Q: The target is sirohydrochlorin cobaltochelatase from a Gammaproteobacteria bacterium, possibly one domain of it: MKKSLVVVAHGSRRKESNEELITIAKKLSASTASGFSDVYYGFLELAEPSIPDAITQCINSGAQSVTVLPYFLSAGRHVTVDIPNEVLKVQQLHPECSIVITSYLGAADDLIDVIANIALTNSSKPDSL

The starting binder is a nanobody: QVQLVESGGGLVQPGGSLRLSCAASGSLAGVYAVGWYRQAPGKQRELVAHIIISGSTGYADSVKGRFTISRDNAKNTVYLQMNSLKPEDTAVYYCNEKILRPLGPGVYEFPPFKSWGQGTQVTVSS

Predicted structure:
Amino acid sequence: MKKSLVVVAHGSRRKESNEELITIAKKLSASTASGFSDVYYGFLELAEPSIPDAITQCINSGAQSVTVLPYFLSAGRHVTVDIPNEVLKVQQLHPECSIVITSYLGAADDLIDVIANIALTNSSKPDSL
Amino acid sequence: QVQLVESGGGLVQPGGSLRLSCAASGSLAGVYAVGWYRQAPGKQRELVAHIIISGSTGYADSVKGRFTISRDNAKNTVYLQMNSLKPEDTAVYYCNEKILRPLGPGVYEFPPFKSWGQGTQVTVSS
Repeated sequence: MKKSLVVVAHGSRRKESNEELITIAKKLSASTASGFSDVYYGFLELAEPSIPDAITQCINSGAQSVTVLPYFLSAGRHVTVDIPNEVLKVQQLHPECSIVITSYLGAADDLIDVIANIALTNSSKPDSL
Repeated sequence: QVQLVESGGGLVQPGGSLRLSCAASGSLAGVYAVGWYRQAPGKQRELVAHIIISGSTGYADSVKGRFTISRDNAKNTVYLQMNSLKPEDTAVYYCNEKILRPLGPGVYEFPPFKSWGQGTQVTVSS
């Protein structure tokens, strides 16, 4: 069974910002621990591909299950309204397709450990005594 | 899950009007969207119009300005008002519901729609 992941972000006119998401998708695609056959990316606006286009690419490539992961740190309107509406556009054209929207990145409990590690590792004075 | 039943089709002359009904067996309150589709003989089923729980609507380019989708929550019914009908609108019309199904904390699914109804035939001819 082919399972595809689509990591989605807001998008930016700054090409470098969009390339950060693309790099994450490539690293996830190379990871044997990901559990997905393919990892794609999509943008809500300001960059290509759009979220509907990214999901459609998965379906056209033979994905039987598509998982959409919001790459957002907080649950604003984009996470709660805009992303489901963009996903609906594709599901309506492919009503036989199952599309899952995961919780957003910022809701992951494991993120607390990542935040703490960043803060402690990058502390300029681990022992100032 | 609700069940949806299509009705209101018929034979009309070009330029005529029909109103299709998509009647739900229960409350539409939990339904994220309702879509109207059509399928002509030998063609793929295509999306014609949809209405989202927020009230937002969308239309295929071929029907924009002629068709209007609406929802009556008191009657648990979604309507497709079809005006200025053309022979190209001849098809069996189907409706379906889209559920945004919770799978866990913050995790949702649009599950596959597997159960198309009988539909309602619209025939536009002189």

How does it sit?

A: Numbering each chain sequentially, the binder's CDR3 pairs backbone to backbone with the target strand around Ile99 and Ile101. Side chains from all three CDRs and the framework cover the neighboring target helix, around Leu88, Gln91 and Gln92. The structures and outcomes here are all computed, not measured.

Q: Is binding impaired by p.Lys114Arg in the binder's CDR3?

A: Yes, severely, the prediction says. Binder Lys114 has no steady target contact, yet arginine leaves no reliable docking position. The contacts don't explain why.

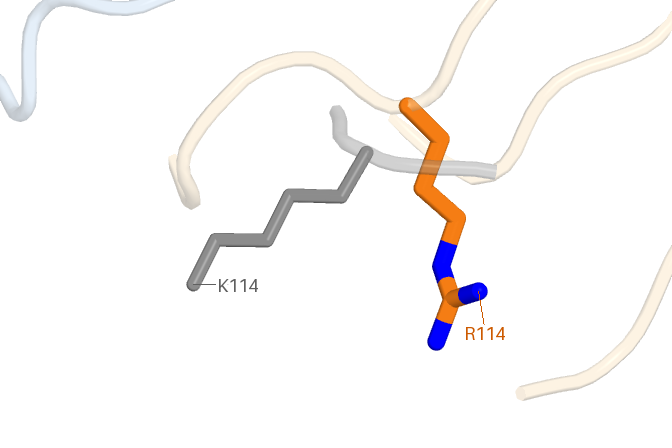
Binder p.Lys114Arg, with the old side chain gray and the new orange; target residues, blue in these close-ups, are too distant to appear. In every panel, a dashed line is a polar contact in that particular model; some don't hold up in repeat predictions, and the text doesn't count them.

Q: With p.Leu103Val in CDR3, does the binder become less sticky?

A: No, it is predicted to be about equally sticky, so the incumbent, the best design so far, stays. The shorter valine loses leucine's contact with target Val100, which appears dispensable.

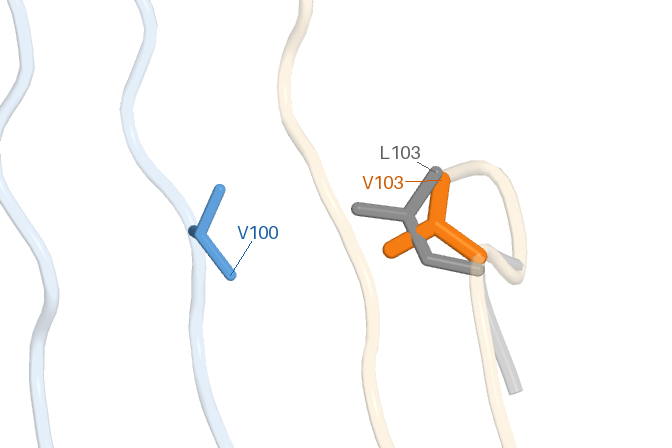
Binder p.Leu103Val beside target Val100.

Q: Would p.Ile53Arg + p.Tyr108Leu bind any differently from the incumbent?

A: Yes, far more weakly in the model, with no dependable placement. Binder Ile53 in CDR2 has no steady contact, while Tyr108 in CDR3 hydrogen-bonds backbone to backbone with target Ile101. Either substitution could be responsible.

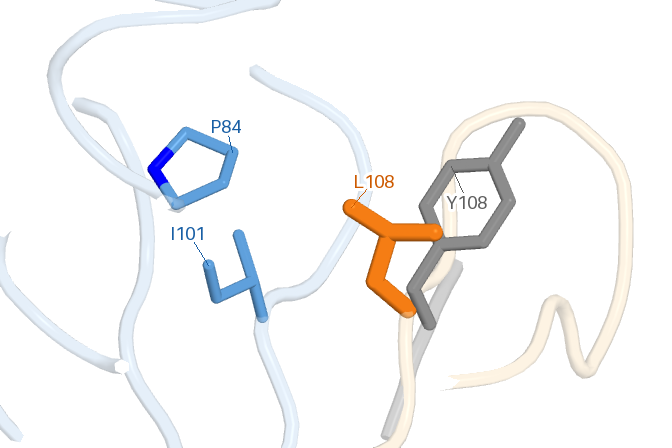
Binder p.Tyr108Leu with target Pro84 and Ile101.

Q: Does p.Ile53Asn + p.Phe113Lys impair binding?

A: Not at all; predicted binding is enhanced, and this becomes the incumbent. Binder position 53 still makes no steady contact, and Lys113 in CDR3 keeps phenylalanine's packing and backbone hydrogen bond with target Pro95. The contacts don't explain the gain, and neither substitution can be credited alone.

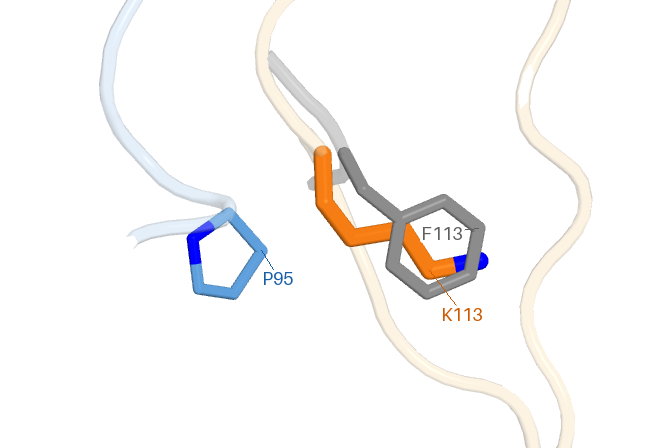
Binder p.Phe113Lys beside target Pro95.

Q: Does p.His50Tyr + p.Val107Trp make it less sticky?

A: Yes, much less, by prediction. In the incumbent, His50 in CDR2 packs against and hydrogen-bonds to target Gln92, and Val107 in CDR3 rests on target Thr102. The variant has no convincing pose, perhaps because one or both larger side chains crowd the fit.

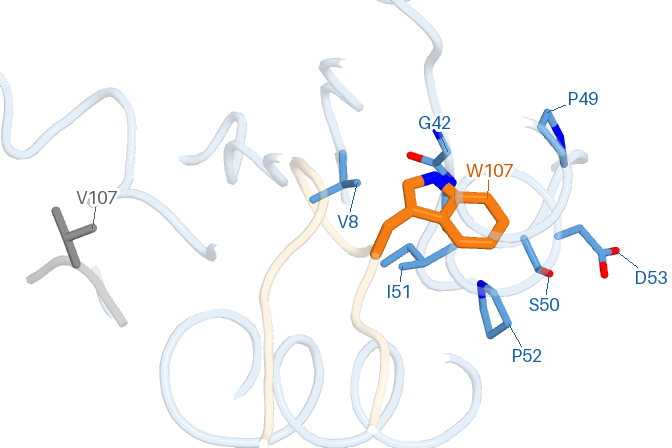
Binder p.Val107Trp, with the variant laid onto the earlier design's pose, near target residues including Phe43, Pro49 and Ile51.

Q: Would p.Pro112Val change binding?

A: Yes, it is expected to be far weaker. Binder Pro112 lies against target Glu96 and Ser98, whereas the valine variant cannot be placed with confidence. Proline's ring restricts the backbone and may hold CDR3 in shape.

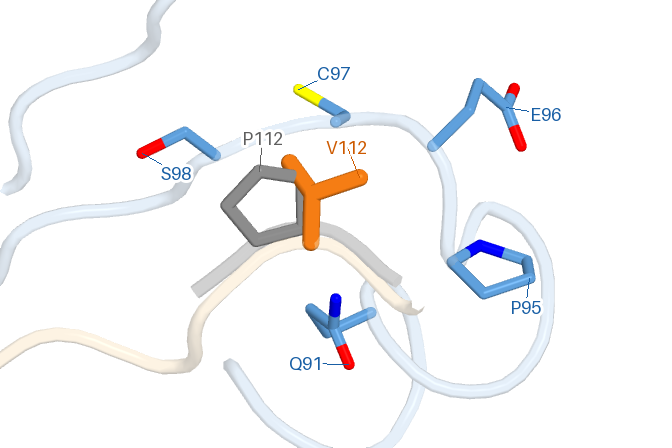
Binder p.Pro112Val near target Pro95, Glu96, Cys97 and Ser98.

Q: Is binding impaired by p.Phe110Tyr in CDR3?

A: Yes, heavily, in the prediction. Tyrosine retains phenylalanine's packing on target Val87, Leu88 and Gln91 and its backbone bond with Ile99, and adds a hydrogen bond to the target's Pro84 backbone. That bond may not repay the cost of fitting a hydroxyl into largely nonpolar surroundings.

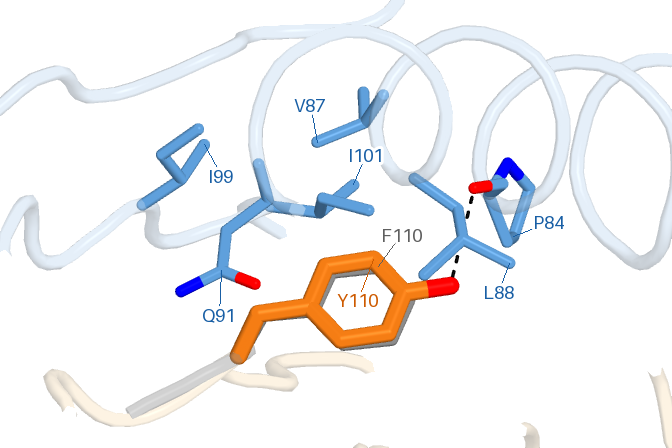
Binder p.Phe110Tyr among target Pro84, Val87, Leu88 and Gln91.

Q: Is the p.Phe110Met variant less sticky?

A: Yes, its computed binding is far weaker. Methionine keeps phenylalanine's partners and reaches target Pro84, while binder Tyr32 gains contacts with target Pro84 and the Asn85 backbone. Despite these additions, a flexible chain may fill the site less well than a flat ring.

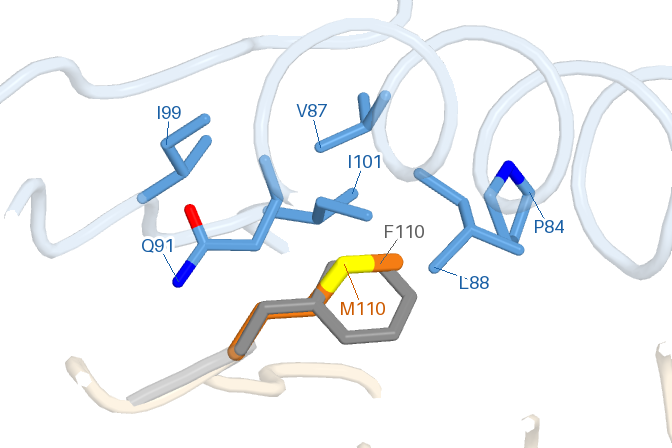
Binder p.Phe110Met among target Pro84, Val87, Leu88 and Gln91.

Q: Would p.Tyr32Phe + p.Pro111Met bind any differently?

A: Yes, much more weakly, as modelled, with no trustworthy pose. In the incumbent, Tyr32 in CDR1 hydrogen-bonds to target Asn85 and packs on Leu88, and the backbone of Pro111 in CDR3 bonds to target Gln91. Losing the hydroxyl, the proline's stiffness or both could matter.

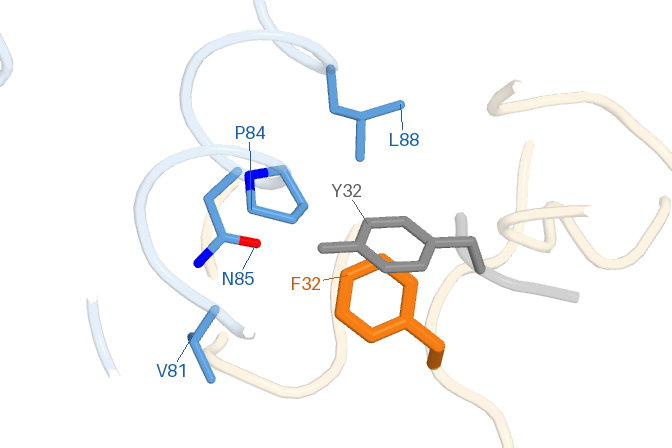
Binder p.Tyr32Phe near target Pro84, Asn85 and Leu88.

Q: Does p.Tyr32Phe + p.Lys113Asn impair binding?

A: Yes, predicted binding is impaired. Binder Phe32 packs against target Pro84 and Leu88 but loses the bond to Asn85. Binder Asn113 keeps lysine's contacts with target Pro95, which casts suspicion on the missing hydroxyl without isolating it.

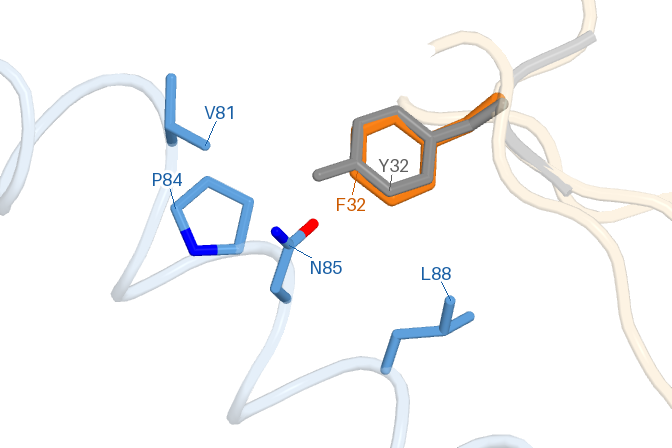
Binder p.Tyr32Phe with target Val81, Pro84, Asn85 and Leu88.

Q: Does p.Ser54Asp + p.Tyr108Leu reduce stickiness?

A: Yes, greatly, the model suggests, and no credible placement emerges. Binder Ser54 in CDR2 has no steady contact, while Tyr108 pairs with target Ile101. Both variants with leucine at 108 fare badly, so the ring may support that pairing, though neither tests it alone.

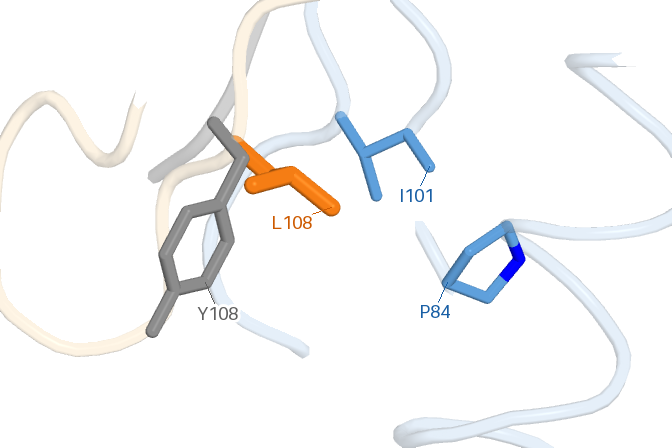
Binder p.Tyr108Leu near target Pro84 and Ile101.

Q: Would p.Leu100Val + p.Pro112Val, both in CDR3, alter binding?

A: Yes, it is predicted to be far weaker, with the docking unresolved. Binder Leu100 only grazes target Pro84. Replacing binder Pro112, which sits against target Glu96 and Ser98, is enough for such a drop, so this says little about Leu100.

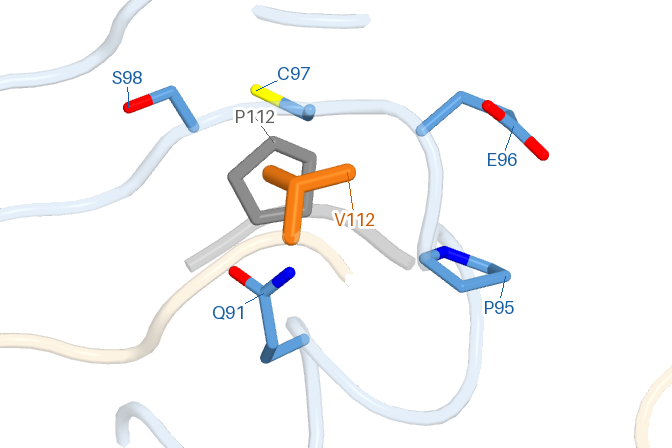
Binder p.Pro112Val beside target Glu96, Cys97 and Ser98.

Q: Is binding impaired by p.Tyr32Phe alone?

A: Yes, modelled binding is weaker. The ring packs on target Pro84 and Leu88, but the bond to Asn85 is gone, suggesting the hydroxyl matters. This could account for the round with p.Lys113Asn, while the steeper fall with p.Pro111Met implicates that substitution or the combination.

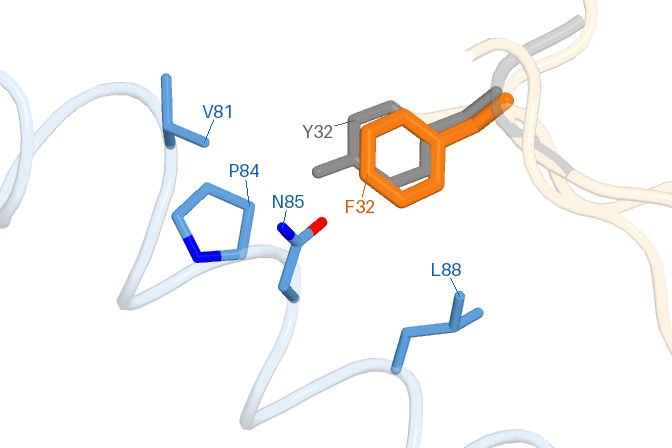
Binder p.Tyr32Phe beside target Pro84, Asn85 and Leu88.

Q: With p.Lys98Phe in CDR3, does the binder become less sticky?

A: No, it is predicted to be stickier, and becomes the incumbent. Phenylalanine keeps lysine's packing on target Leu88, Gln91 and Gln92 but loses its hydrogen bond to Gln91. Plausibly, a ring covers this patch well without the cost of burying a charge.

Elsewhere, binder Pro112 gains contact with target Cys97, and binder Trp116 bonds to target Glu96. Hydrogen bonds from binder Glu109, Phe110 and Pro111 to target Ser98, Ile99 and Gln91, respectively, disappear.

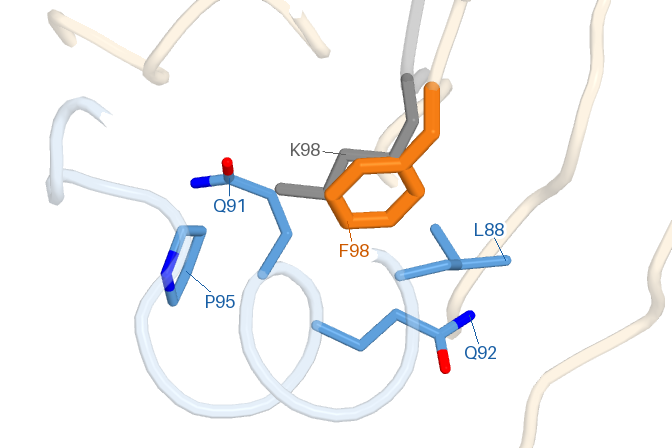
Binder p.Lys98Phe with target Leu88, Gln91, Gln92 and Pro95.

Q: Would p.Ala33Leu + p.Gly106Ser bind differently from that incumbent?

A: Yes, far more weakly by prediction, without a reliable pose. Binder Ala33 in CDR1 touches target Leu88, and Gly106 in CDR3 pairs backbones with target Ser103. Either spot may lack room for a bigger residue.

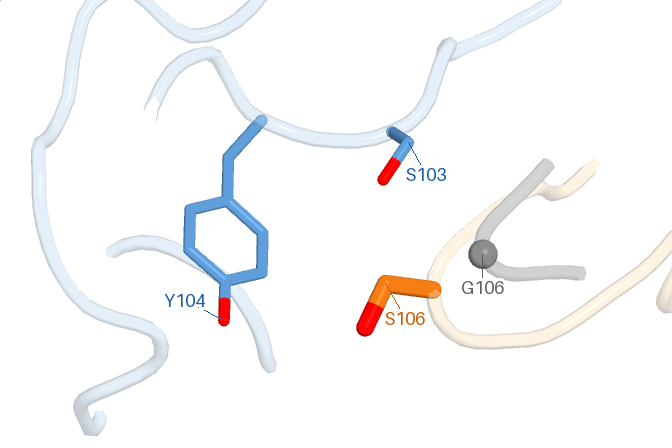
Binder p.Gly106Ser near target Ser103 and Tyr104.

Q: Does p.Gly104Ala in CDR3 impair binding?

A: No, predicted binding is essentially preserved, and the incumbent stays. Neither residue contacts the target steadily. The bond between binder Trp116 and target Glu96 is lost, apparently at little cost.

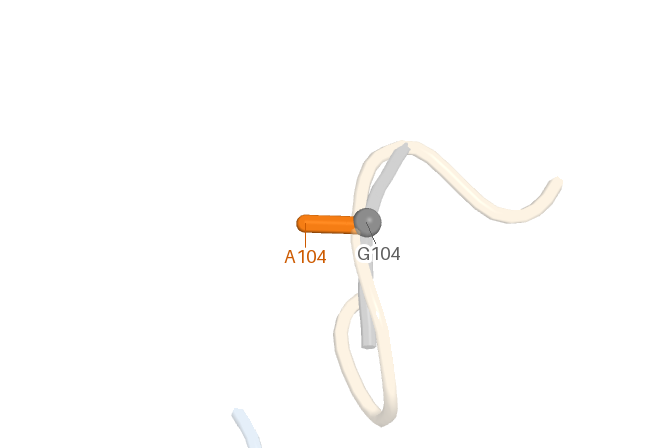
Binder p.Gly104Ala, with no target residue close enough to draw.

Q: Does p.Phe110Leu make the binder less sticky?

A: Yes, far less, in the model. Leucine keeps target Val87, Leu88 and Gln91, trades Pro84 for Ile101, and restores the backbone bond with Ile99. Binder Tyr32 also gains contacts with target Pro84 and Asn85. As with methionine, being hydrophobic seems insufficient without phenylalanine's shape.

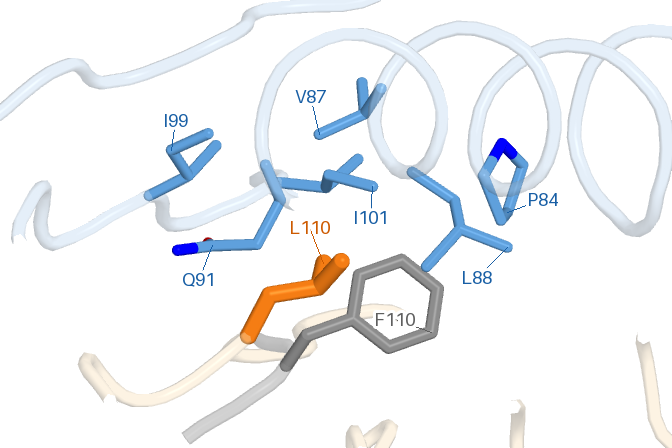
Binder p.Phe110Leu among target Val87, Leu88, Gln91 and Ile101.

Q: Would p.Leu103Asp + p.Gly106Asp change binding?

A: Yes, it is expected to be far weaker, with no dependable placement. Binder Leu103 touches target Val100, and Gly106 pairs with target Ser103. Since valine is tolerated at binder position 103, the added charges or the lost glycine seem likelier causes than the lost packing.

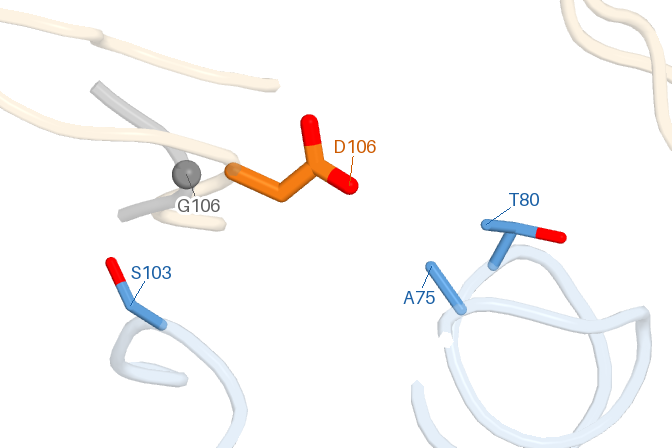
Binder p.Gly106Asp near target Ala75, Thr80 and Ser103.

Q: Which design is best overall?

A: The one carrying p.Ile53Asn + p.Lys98Phe + p.Phe113Lys, with a confidently modelled interface and predicted binding far better than the start: QVQLVESGGGLVQPGGSLRLSCAASGSLAGVYAVGWYRQAPGKQRELVAHIINSGSTGYADSVKGRFTISRDNAKNTVYLQMNSLKPEDTAVYYCNEFILRPLGPGVYEFPPKKSWGQGTQVTVSS

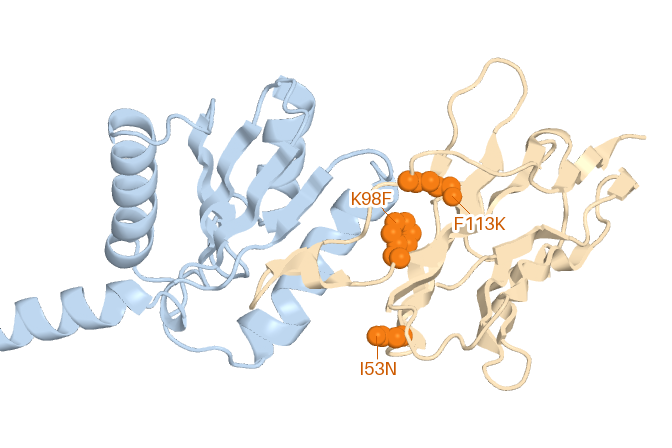
The final complex, with the target pale blue, the binder pale orange and the side chains that differ from the start as orange spheres.

Q: What does this target want from a binder?

A: The predictions favor phenylalanines at binder positions 98 and 110 against the target helix around Leu88 and Gln91, and a tyrosine at 32 whose hydroxyl reaches target Asn85. They also favor CDR3 backbone pairing with target Pro95, Ile101 and Ser103, with proline at binder position 112.

On evidence from paired substitutions only, they favor binder Asn53 with Lys113, and retaining Gly106, Tyr108 and Pro111. The binder tolerates valine at 103 and alanine at 104.

They disfavor tyrosine, methionine or leucine at binder position 110, arginine at 114, and the combinations that enlarge positions 33 and 106 or 50 and 107. Extra contacts or hydrogen bonds alone do not ensure stronger predicted binding.